# A nanobody interface on an anti-sigma factor antagonist

The site on this *Herbidospora* anti-sigma factor antagonist posed a problem of mixed chemistry: a nanobody had to cover greasy, largely helical surface without stranding the polar and charged groups scattered across it. All structures and binding effects described here were predicted by computation, not measured.

Target sequence: MKTRLHISSRREGGIGVLAPEGEIDAVTRSILAAALSEALAAPGTRLILDLSGVTFLDSGGLGTISDQHRAARENGGMLSVYGGDPRRTRVLWLTGMADWLPVHPDLTTALAAIRER

Starting nanobody: QVQLVESGGGLVRPGGSLRLSCAASGSTSGIVRMGWYRQAPGKQRELVARINIFGLIKYADSVKGRFTISRDNAKNAVYLQMNSLKPEDTAVYYCNAIQMGPVDPDYWGQGTQVTVSS

Here is the predicted structure of the unmutated complex.
Amino acid sequence: MKTRLHISSRREGGIGVLAPEGEIDAVTRSILAAALSEALAAPGTRLILDLSGVTFLDSGGLGTISDQHRAARENGGMLSVYGGDPRRTRVLWLTGMADWLPVHPDLTTALAAIRER
Amino acid sequence: QVQLVESGGGLVRPGGSLRLSCAASGSTSGIVRMGWYRQAPGKQRELVARINIFGLIKYADSVKGRFTISRDNAKNAVYLQMNSLKPEDTAVYYCNAIQMGPVDPDYWGQGTQVTVSS
Repeated sequence: MKTRLHISSRREGGIGVLAPEGEIDAVTRSILAAALSEALAAPGTRLILDLSGVTFLDSGGLGTISDQHRAARENGGMLSVYGGDPRRTRVLWLTGMADWLPVHPDLTTALAAIRER
Repeated sequence: QVQLVESGGGLVRPGGSLRLSCAASGSTSGIVRMGWYRQAPGKQRELVARINIFGLIKYADSVKGRFTISRDNAKNAVYLQMNSLKPEDTAVYYCNAIQMGPVDPDYWGQGTQVTVSS
């Protein structure tokens, strides 16, 4: 059985990066939710979500990201986002989520912002 | 296509209240944000308040604490309660909706006049 979403992790200068690849929709968003929850479990954790491999993001998937960002802030941590093709992650922009969710154009910018907290 | 029908504008004294309503009709699937903008004579259109499908709200600084936006998802409607109105709130108020899908995602109502004067 082939999973339409795979999530890898790496570290960039001591900061964790989660990199989903594939589609985030009703079938797969629980996979993303579990990965984010695990990565952000420790209080004060700062994490980057790399959307560059995401081929589709629906509103429910964005809701999952928004919920995890809120939970991270309440636990003294931070969730930042970078990457993503505007055509494949349009919901991020059309909802105006950048007013609440730190969205960066590239990894360098995301790292600089997360380190200055 | 999305059609936006506004109501509730009018003339009111300073310190008074008005409630604006905007209902979306037609092909309303995929609306992800609704809100209110205003334009006074000689000025650019400016944000008043907006709310997205997650319930996240942004207000212009000039109206914060006096205006309240709310949403009825079942009716695809958005409301603006305007309290403690001032002469500088005088403007045409426009409903806006953003729909996921179309190349041009913006829809606008025809506007409703709000006039605050003695």

Numbering runs sequentially along each chain, without an antibody scheme. Residues belong to the binder unless assigned to the target. Each design modified the running best, initially the starting nanobody.

## CDR2 and the flanking loops

With Asn52 to Gly and Lys58 to Asn in place, predicted binding was far weaker than for the running best. No reliable pose emerged. Asn52 had hydrogen-bonded to the target's Thr95 backbone, and Lys58 had formed a salt bridge with target Asp99; glycine lacks a side chain and asparagine a charge, so either loss could have mattered.

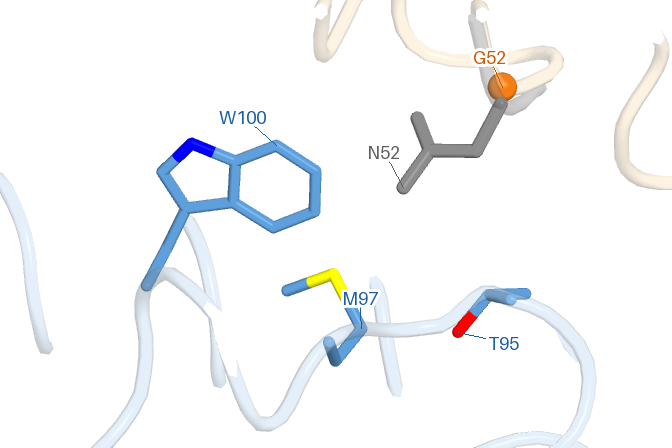
Asn52 to Gly, overlaid on the earlier pose near target Thr95, Met97 and Trp100, with the old side chain gray, the new orange and target residues blue. The close-ups each come from a single predicted structure, whose polar contacts are dashed; the text follows the consensus of the predictions, so the two can differ.

Comparing Arg33 to Asp plus Val103 to Glu with the running best, the computed advantage lay heavily with the latter. Arg33 had only grazed target Leu94, Thr95 and Gly96, and Val103 target Arg90. Such faint contacts did not explain why the variant could not be placed confidently.

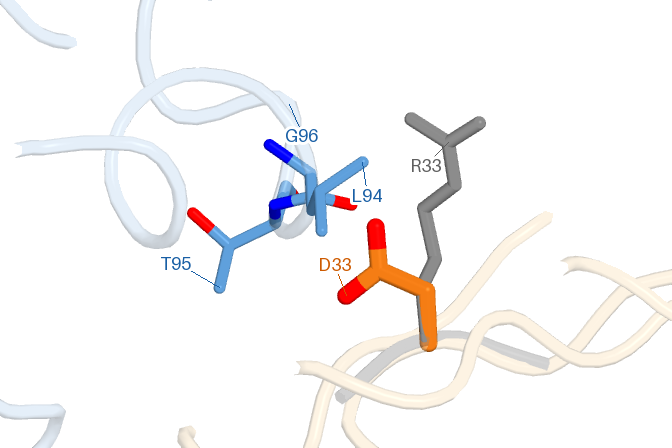
Arg33 to Asp, overlaid on the earlier pose beside target Leu94, Thr95 and Gly96.

Relative to the running best, Leu56 to Gln with Pro105 to Ala strengthened the modelled association. Glutamine kept leucine's packing against target Met97 and Trp100, while its amide added a hydrogen bond to target Ser66. Ala105 gave up proline's contact with target Leu94. Elsewhere in CDR3, Gly101 replaced Pro102 as backbone hydrogen-bond partner of target Arg90, and Asp104 settled against that arginine. Both swaps were carried forward, their contributions unresolved.

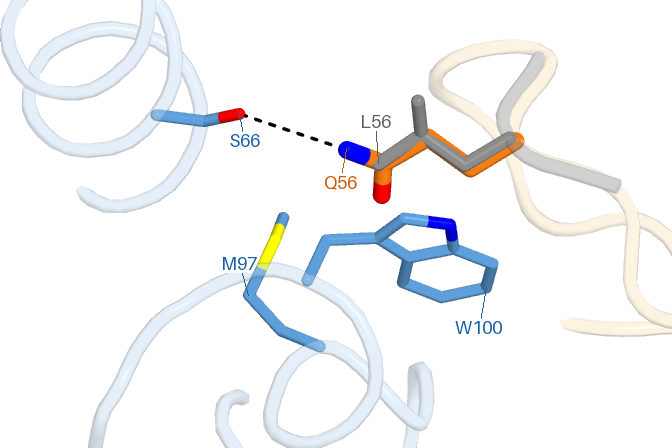
Leu56 to Gln among target Ser66, Met97 and Trp100.

## The surface around target Thr95

The binder bearing Val32 to His and Gln56 to Phe was predicted to engage the target far less tightly than the running best. Its pose was uncertain. Histidine brought a polar ring where valine had nestled against target Leu94 and Thr95, while phenylalanine added bulk and could not hydrogen-bond to target Ser66.

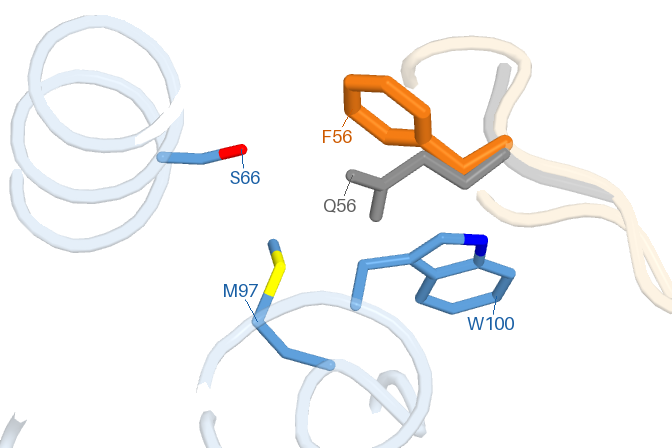
Gln56 to Phe, overlaid on the earlier pose near target Ser66, Met97 and Trp100.

With Asn52 to His and Ile57 to Gln, computed binding fell far below that of the running best. No dependable complex resulted. Ile57 had merely brushed target Trp100, so suspicion fell more on histidine, whose ring might not reproduce asparagine's bond to the target's Thr95 backbone.

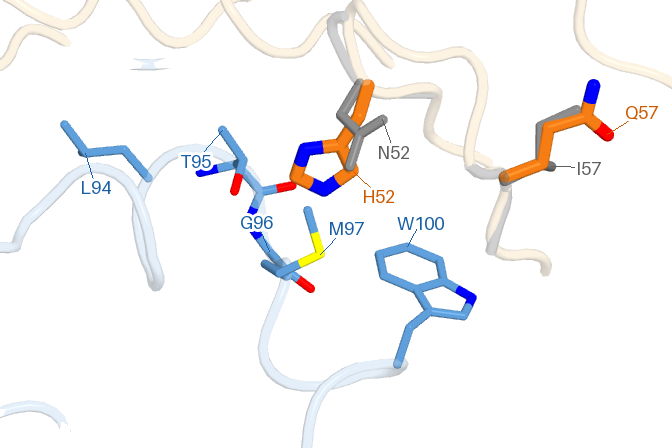
Asn52 to His and Ile57 to Gln, overlaid on the earlier pose beside target Leu94 through Met97 and Trp100.

Val32 to Ser with Phe54 to Leu lost heavily to the running best in predicted binding. Phe54 had spread across target Ser59, Leu62, Gly63, Thr95 and Met97. Leucine offered a smaller, nonplanar surface, and serine less hydrophobic cover for target Leu94, which may explain why no credible pose remained.

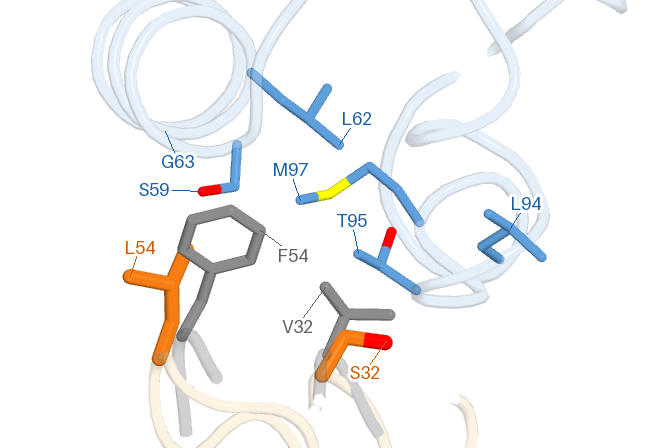
Phe54 to Leu and Val32 to Ser, overlaid on the earlier pose near target Ser59, Leu62, Gly63, Leu94, Thr95 and Met97.

Val32 to Ile with Ile53 to Phe greatly weakened the modelled association relative to the running best. The binder's placement became doubtful. Both swaps enlarged hydrophobic side chains, one against target Leu94 and Thr95, the other just within reach of target Ser59, so crowding was a possible cause.

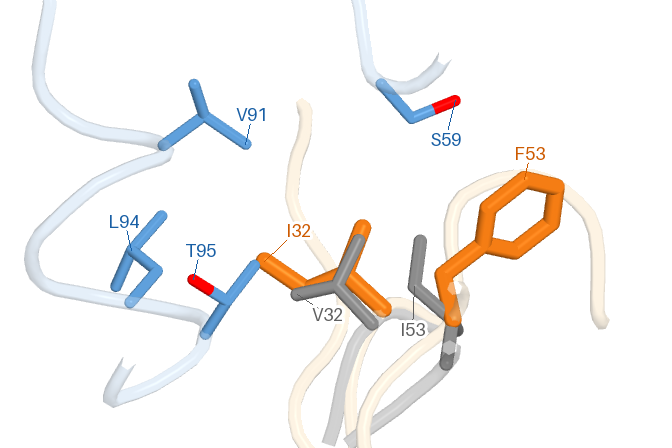
Val32 to Ile and Ile53 to Phe beside target Ser59, Val91, Leu94 and Thr95.

The design carrying Asn52 to Leu and Ile57 to Val was expected to bind far less tightly than the running best. It found no convincing pose. The peripheral Ile57 lost just one carbon, whereas leucine, although close to asparagine in size, could not hydrogen-bond to target Thr95.

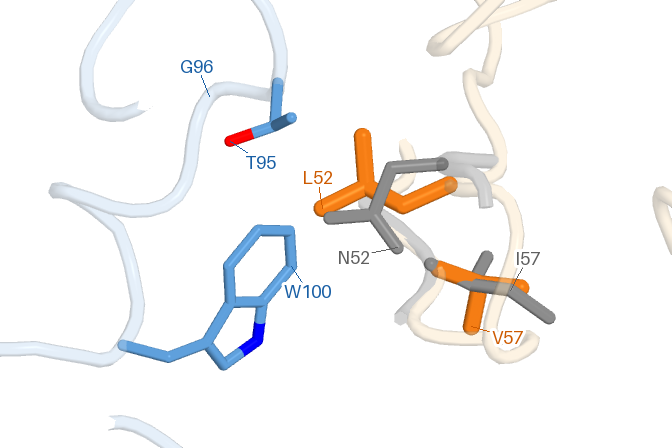
Asn52 to Leu and Ile57 to Val, overlaid on the earlier pose near target Thr95, Gly96 and Trp100.

With Asn52 to Thr and Ile57 to Leu, predicted binding was much weaker than for the running best. The pose was again unreliable. Threonine can donate a hydrogen bond but is shorter and branched, suggesting that the target's Thr95 backbone required particular geometry, although the swap at 57 could have contributed.

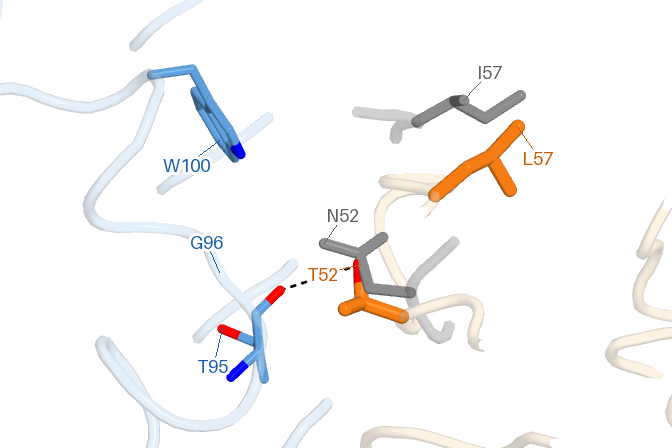
Asn52 to Thr and Ile57 to Leu beside target Thr95, Gly96 and Trp100.

## The edge near target Ser66 and Trp100

Between Gln56 to Asn plus Val103 to Ile and the running best, the predicted advantage went to the running best. Asparagine still lay against target Met97 and Trp100 but lost the bond to target Ser66, presumably being too short. Lys58 also lost packing against target Asp99. Neither residue at 103 made lasting target contact.

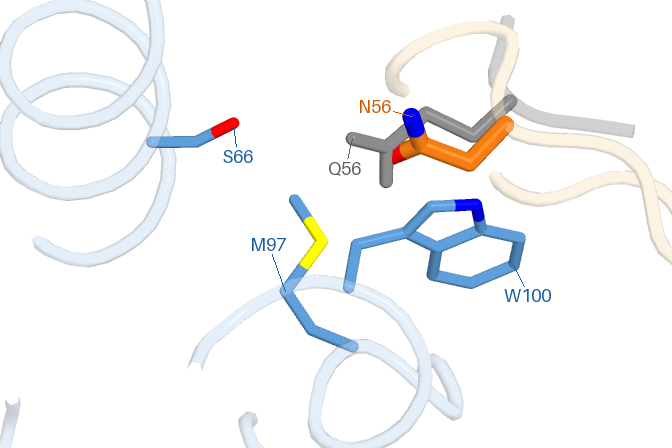
Gln56 to Asn among target Ser66, Met97 and Trp100.

Relative to the running best, Ile53 to Ser with Gln56 to Val sharply weakened the computed association. Valine preserved contact with target Met97 and Trp100 but could not bond to target Ser66. The faint contact between position 53 and target Ser59 vanished, as did the salt bridge from Lys58 to target Asp99.

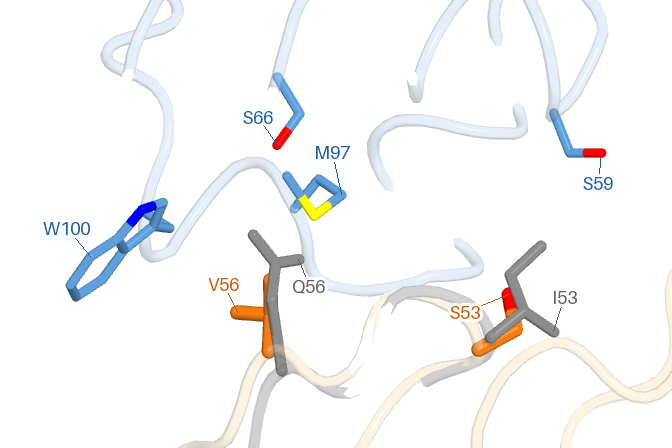
Gln56 to Val and Ile53 to Ser near target Ser59, Ser66, Met97 and Trp100.

The binder with Gln56 to Ala and Gly101 to Asp engaged the target far less tightly than the running best in the prediction. Alanine reached only target Trp100, leaving target Ser66 and Met97, and Lys58 lost packing against target Asp99. Asp101 traded glycine's backbone hydrogen bond for a salt bridge with target Arg90, which apparently could not compensate.

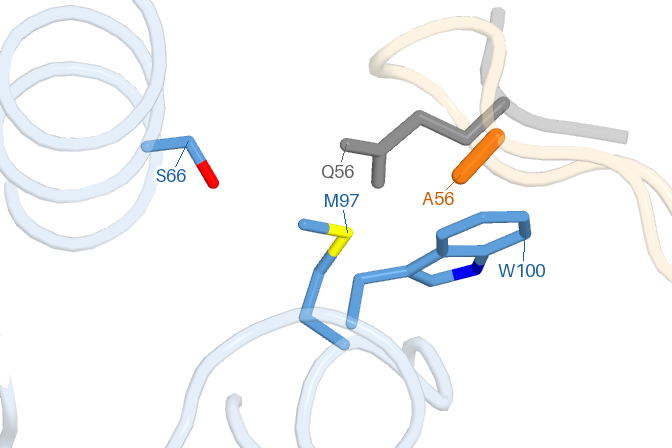
Gln56 to Ala near target Ser66, Met97 and Trp100.

## The regions around target Ser59 and Arg90

With Arg50 to Phe and Phe54 to Tyr in place, modelled binding was stronger than for the running best. Phe50 exchanged arginine's salt bridge with target Asp99 for packing against target Gly96 and Trp100, a reasonable setting for an aromatic ring. Tyr54 kept phenylalanine's contacts and added a hydrogen bond to the target's Ser59 backbone. Either swap might have helped, and both were carried forward. In this complex, Asp104 formed a salt bridge with target Arg90, while Gln56 no longer bonded to target Ser66.

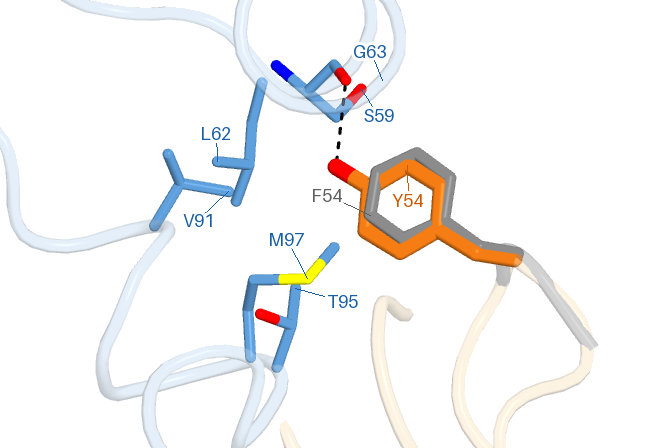
Phe54 to Tyr among target Ser59, Leu62, Gly63, Val91, Thr95 and Met97.

For Ile98 to Val with Asp104 to His, the computed comparison favored the running best. Both new side chains still touched target Leu94, but histidine lost aspartate's salt bridge and packing with target Arg90, and Met100 also left that arginine. Removing the complementary charge was a plausible cause.

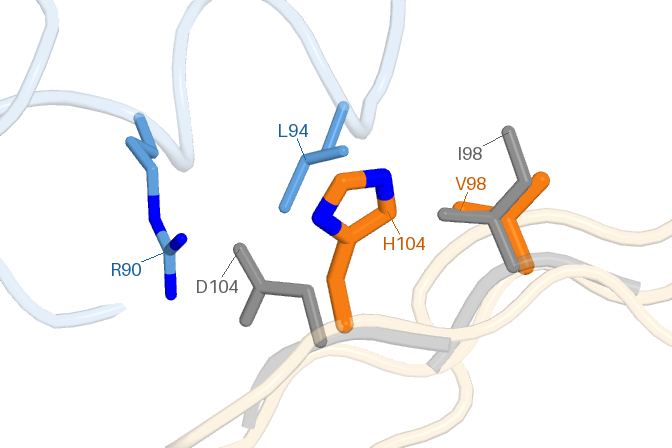
Asp104 to His and Ile98 to Val beside target Arg90 and Leu94.

Tyr54 to Gln with Asp104 to Gly left the predicted association far weaker than that of the running best. No trustworthy pose was found. Flexible glutamine probably could not replace a ring lying across target Leu62, Gly63 and Met97, and glycine offered target Arg90 no charge.

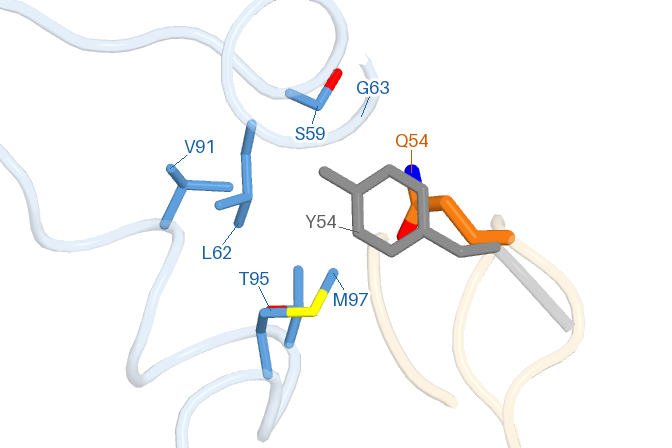
Tyr54 to Gln, overlaid on the earlier pose near target Ser59, Leu62, Gly63, Val91, Thr95 and Met97.

The binder bearing Arg33 to Ile and Met100 to Trp was expected to hold the target much less tightly than the running best. Its position was unresolved. Arg33 had rested against target Thr95, and pliable Met100 had fitted among target Phe56, Arg90, Val91 and Leu94, where a rigid indole may have been too bulky.

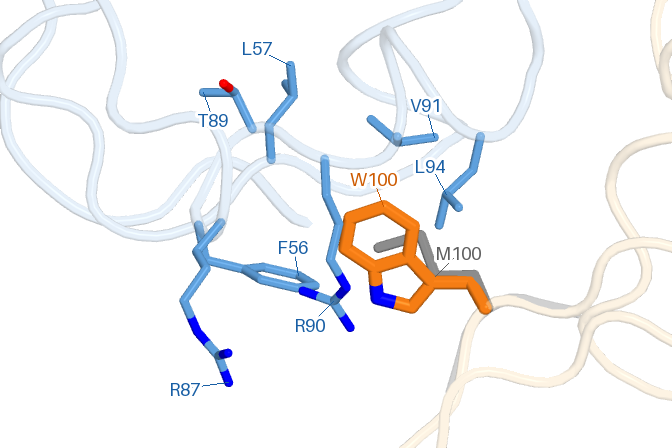
Met100 to Trp, overlaid on the earlier pose near target Phe56, Leu57, Arg87, Thr89, Arg90, Val91 and Leu94.

With Asn52 to Asp and Gln56 to Ile, computed binding was far weaker than for the running best. No secure pose emerged. Aspartate matches asparagine's shape but lacks its hydrogen-bond donor, probably a poor fit for the target's Thr95 backbone. Isoleucine also introduced branching beside target Met97 and Trp100.

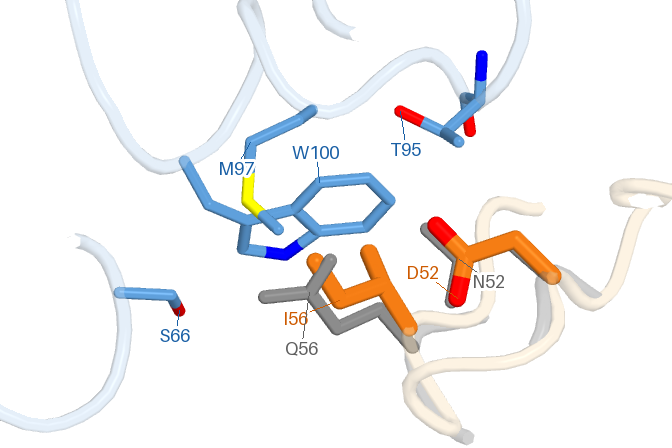
Gln56 to Ile and Asn52 to Asp, overlaid on the earlier pose near target Ser66, Thr95, Met97 and Trp100.

## What the target asked of a binder

The best design combined Arg50 to Phe, Phe54 to Tyr, Leu56 to Gln and Pro105 to Ala. It had a confidently modelled interface and was predicted to bind far better than the start.

Final nanobody: QVQLVESGGGLVRPGGSLRLSCAASGSTSGIVRMGWYRQAPGKQRELVAFINIYGQIKYADSVKGRFTISRDNAKNAVYLQMNSLKPEDTAVYYCNAIQMGPVDADYWGQGTQVTVSS

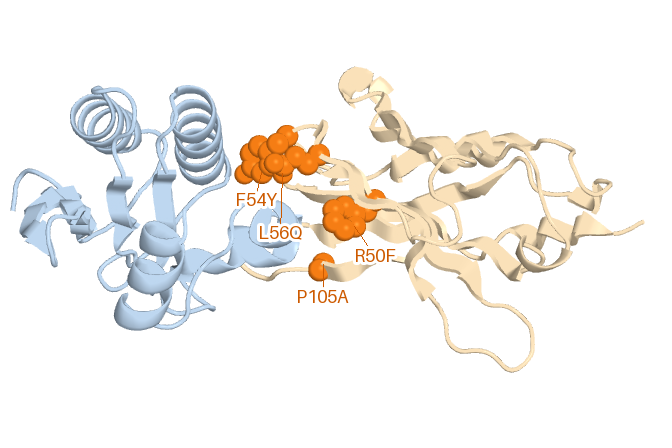
The whole final complex, with the target pale blue, the binder pale orange and side chains differing from the start as orange spheres.

Because swaps came in pairs, preferences at single positions remained inferences. In CDR2, the predictions favored asparagine at 52 against the target's Thr95 backbone and an aromatic ring at 54, with tyrosine also bonding to target Ser59. Phe50 and the long, unbranched Gln56 flanked target Trp100, and positively charged Lys58 paired with target Asp99. Around target Leu94, the predictions favored moderately sized hydrophobic side chains in Val32, Ile98 and Met100, while target Arg90 suited the Gly101 backbone and an acid at 104.

They disfavored designs that replaced Asn52, Val32 or Arg33, removed the ring at 54, shortened Gln56 or made it hydrophobic, enlarged Met100, or removed the charge at 58 or 104.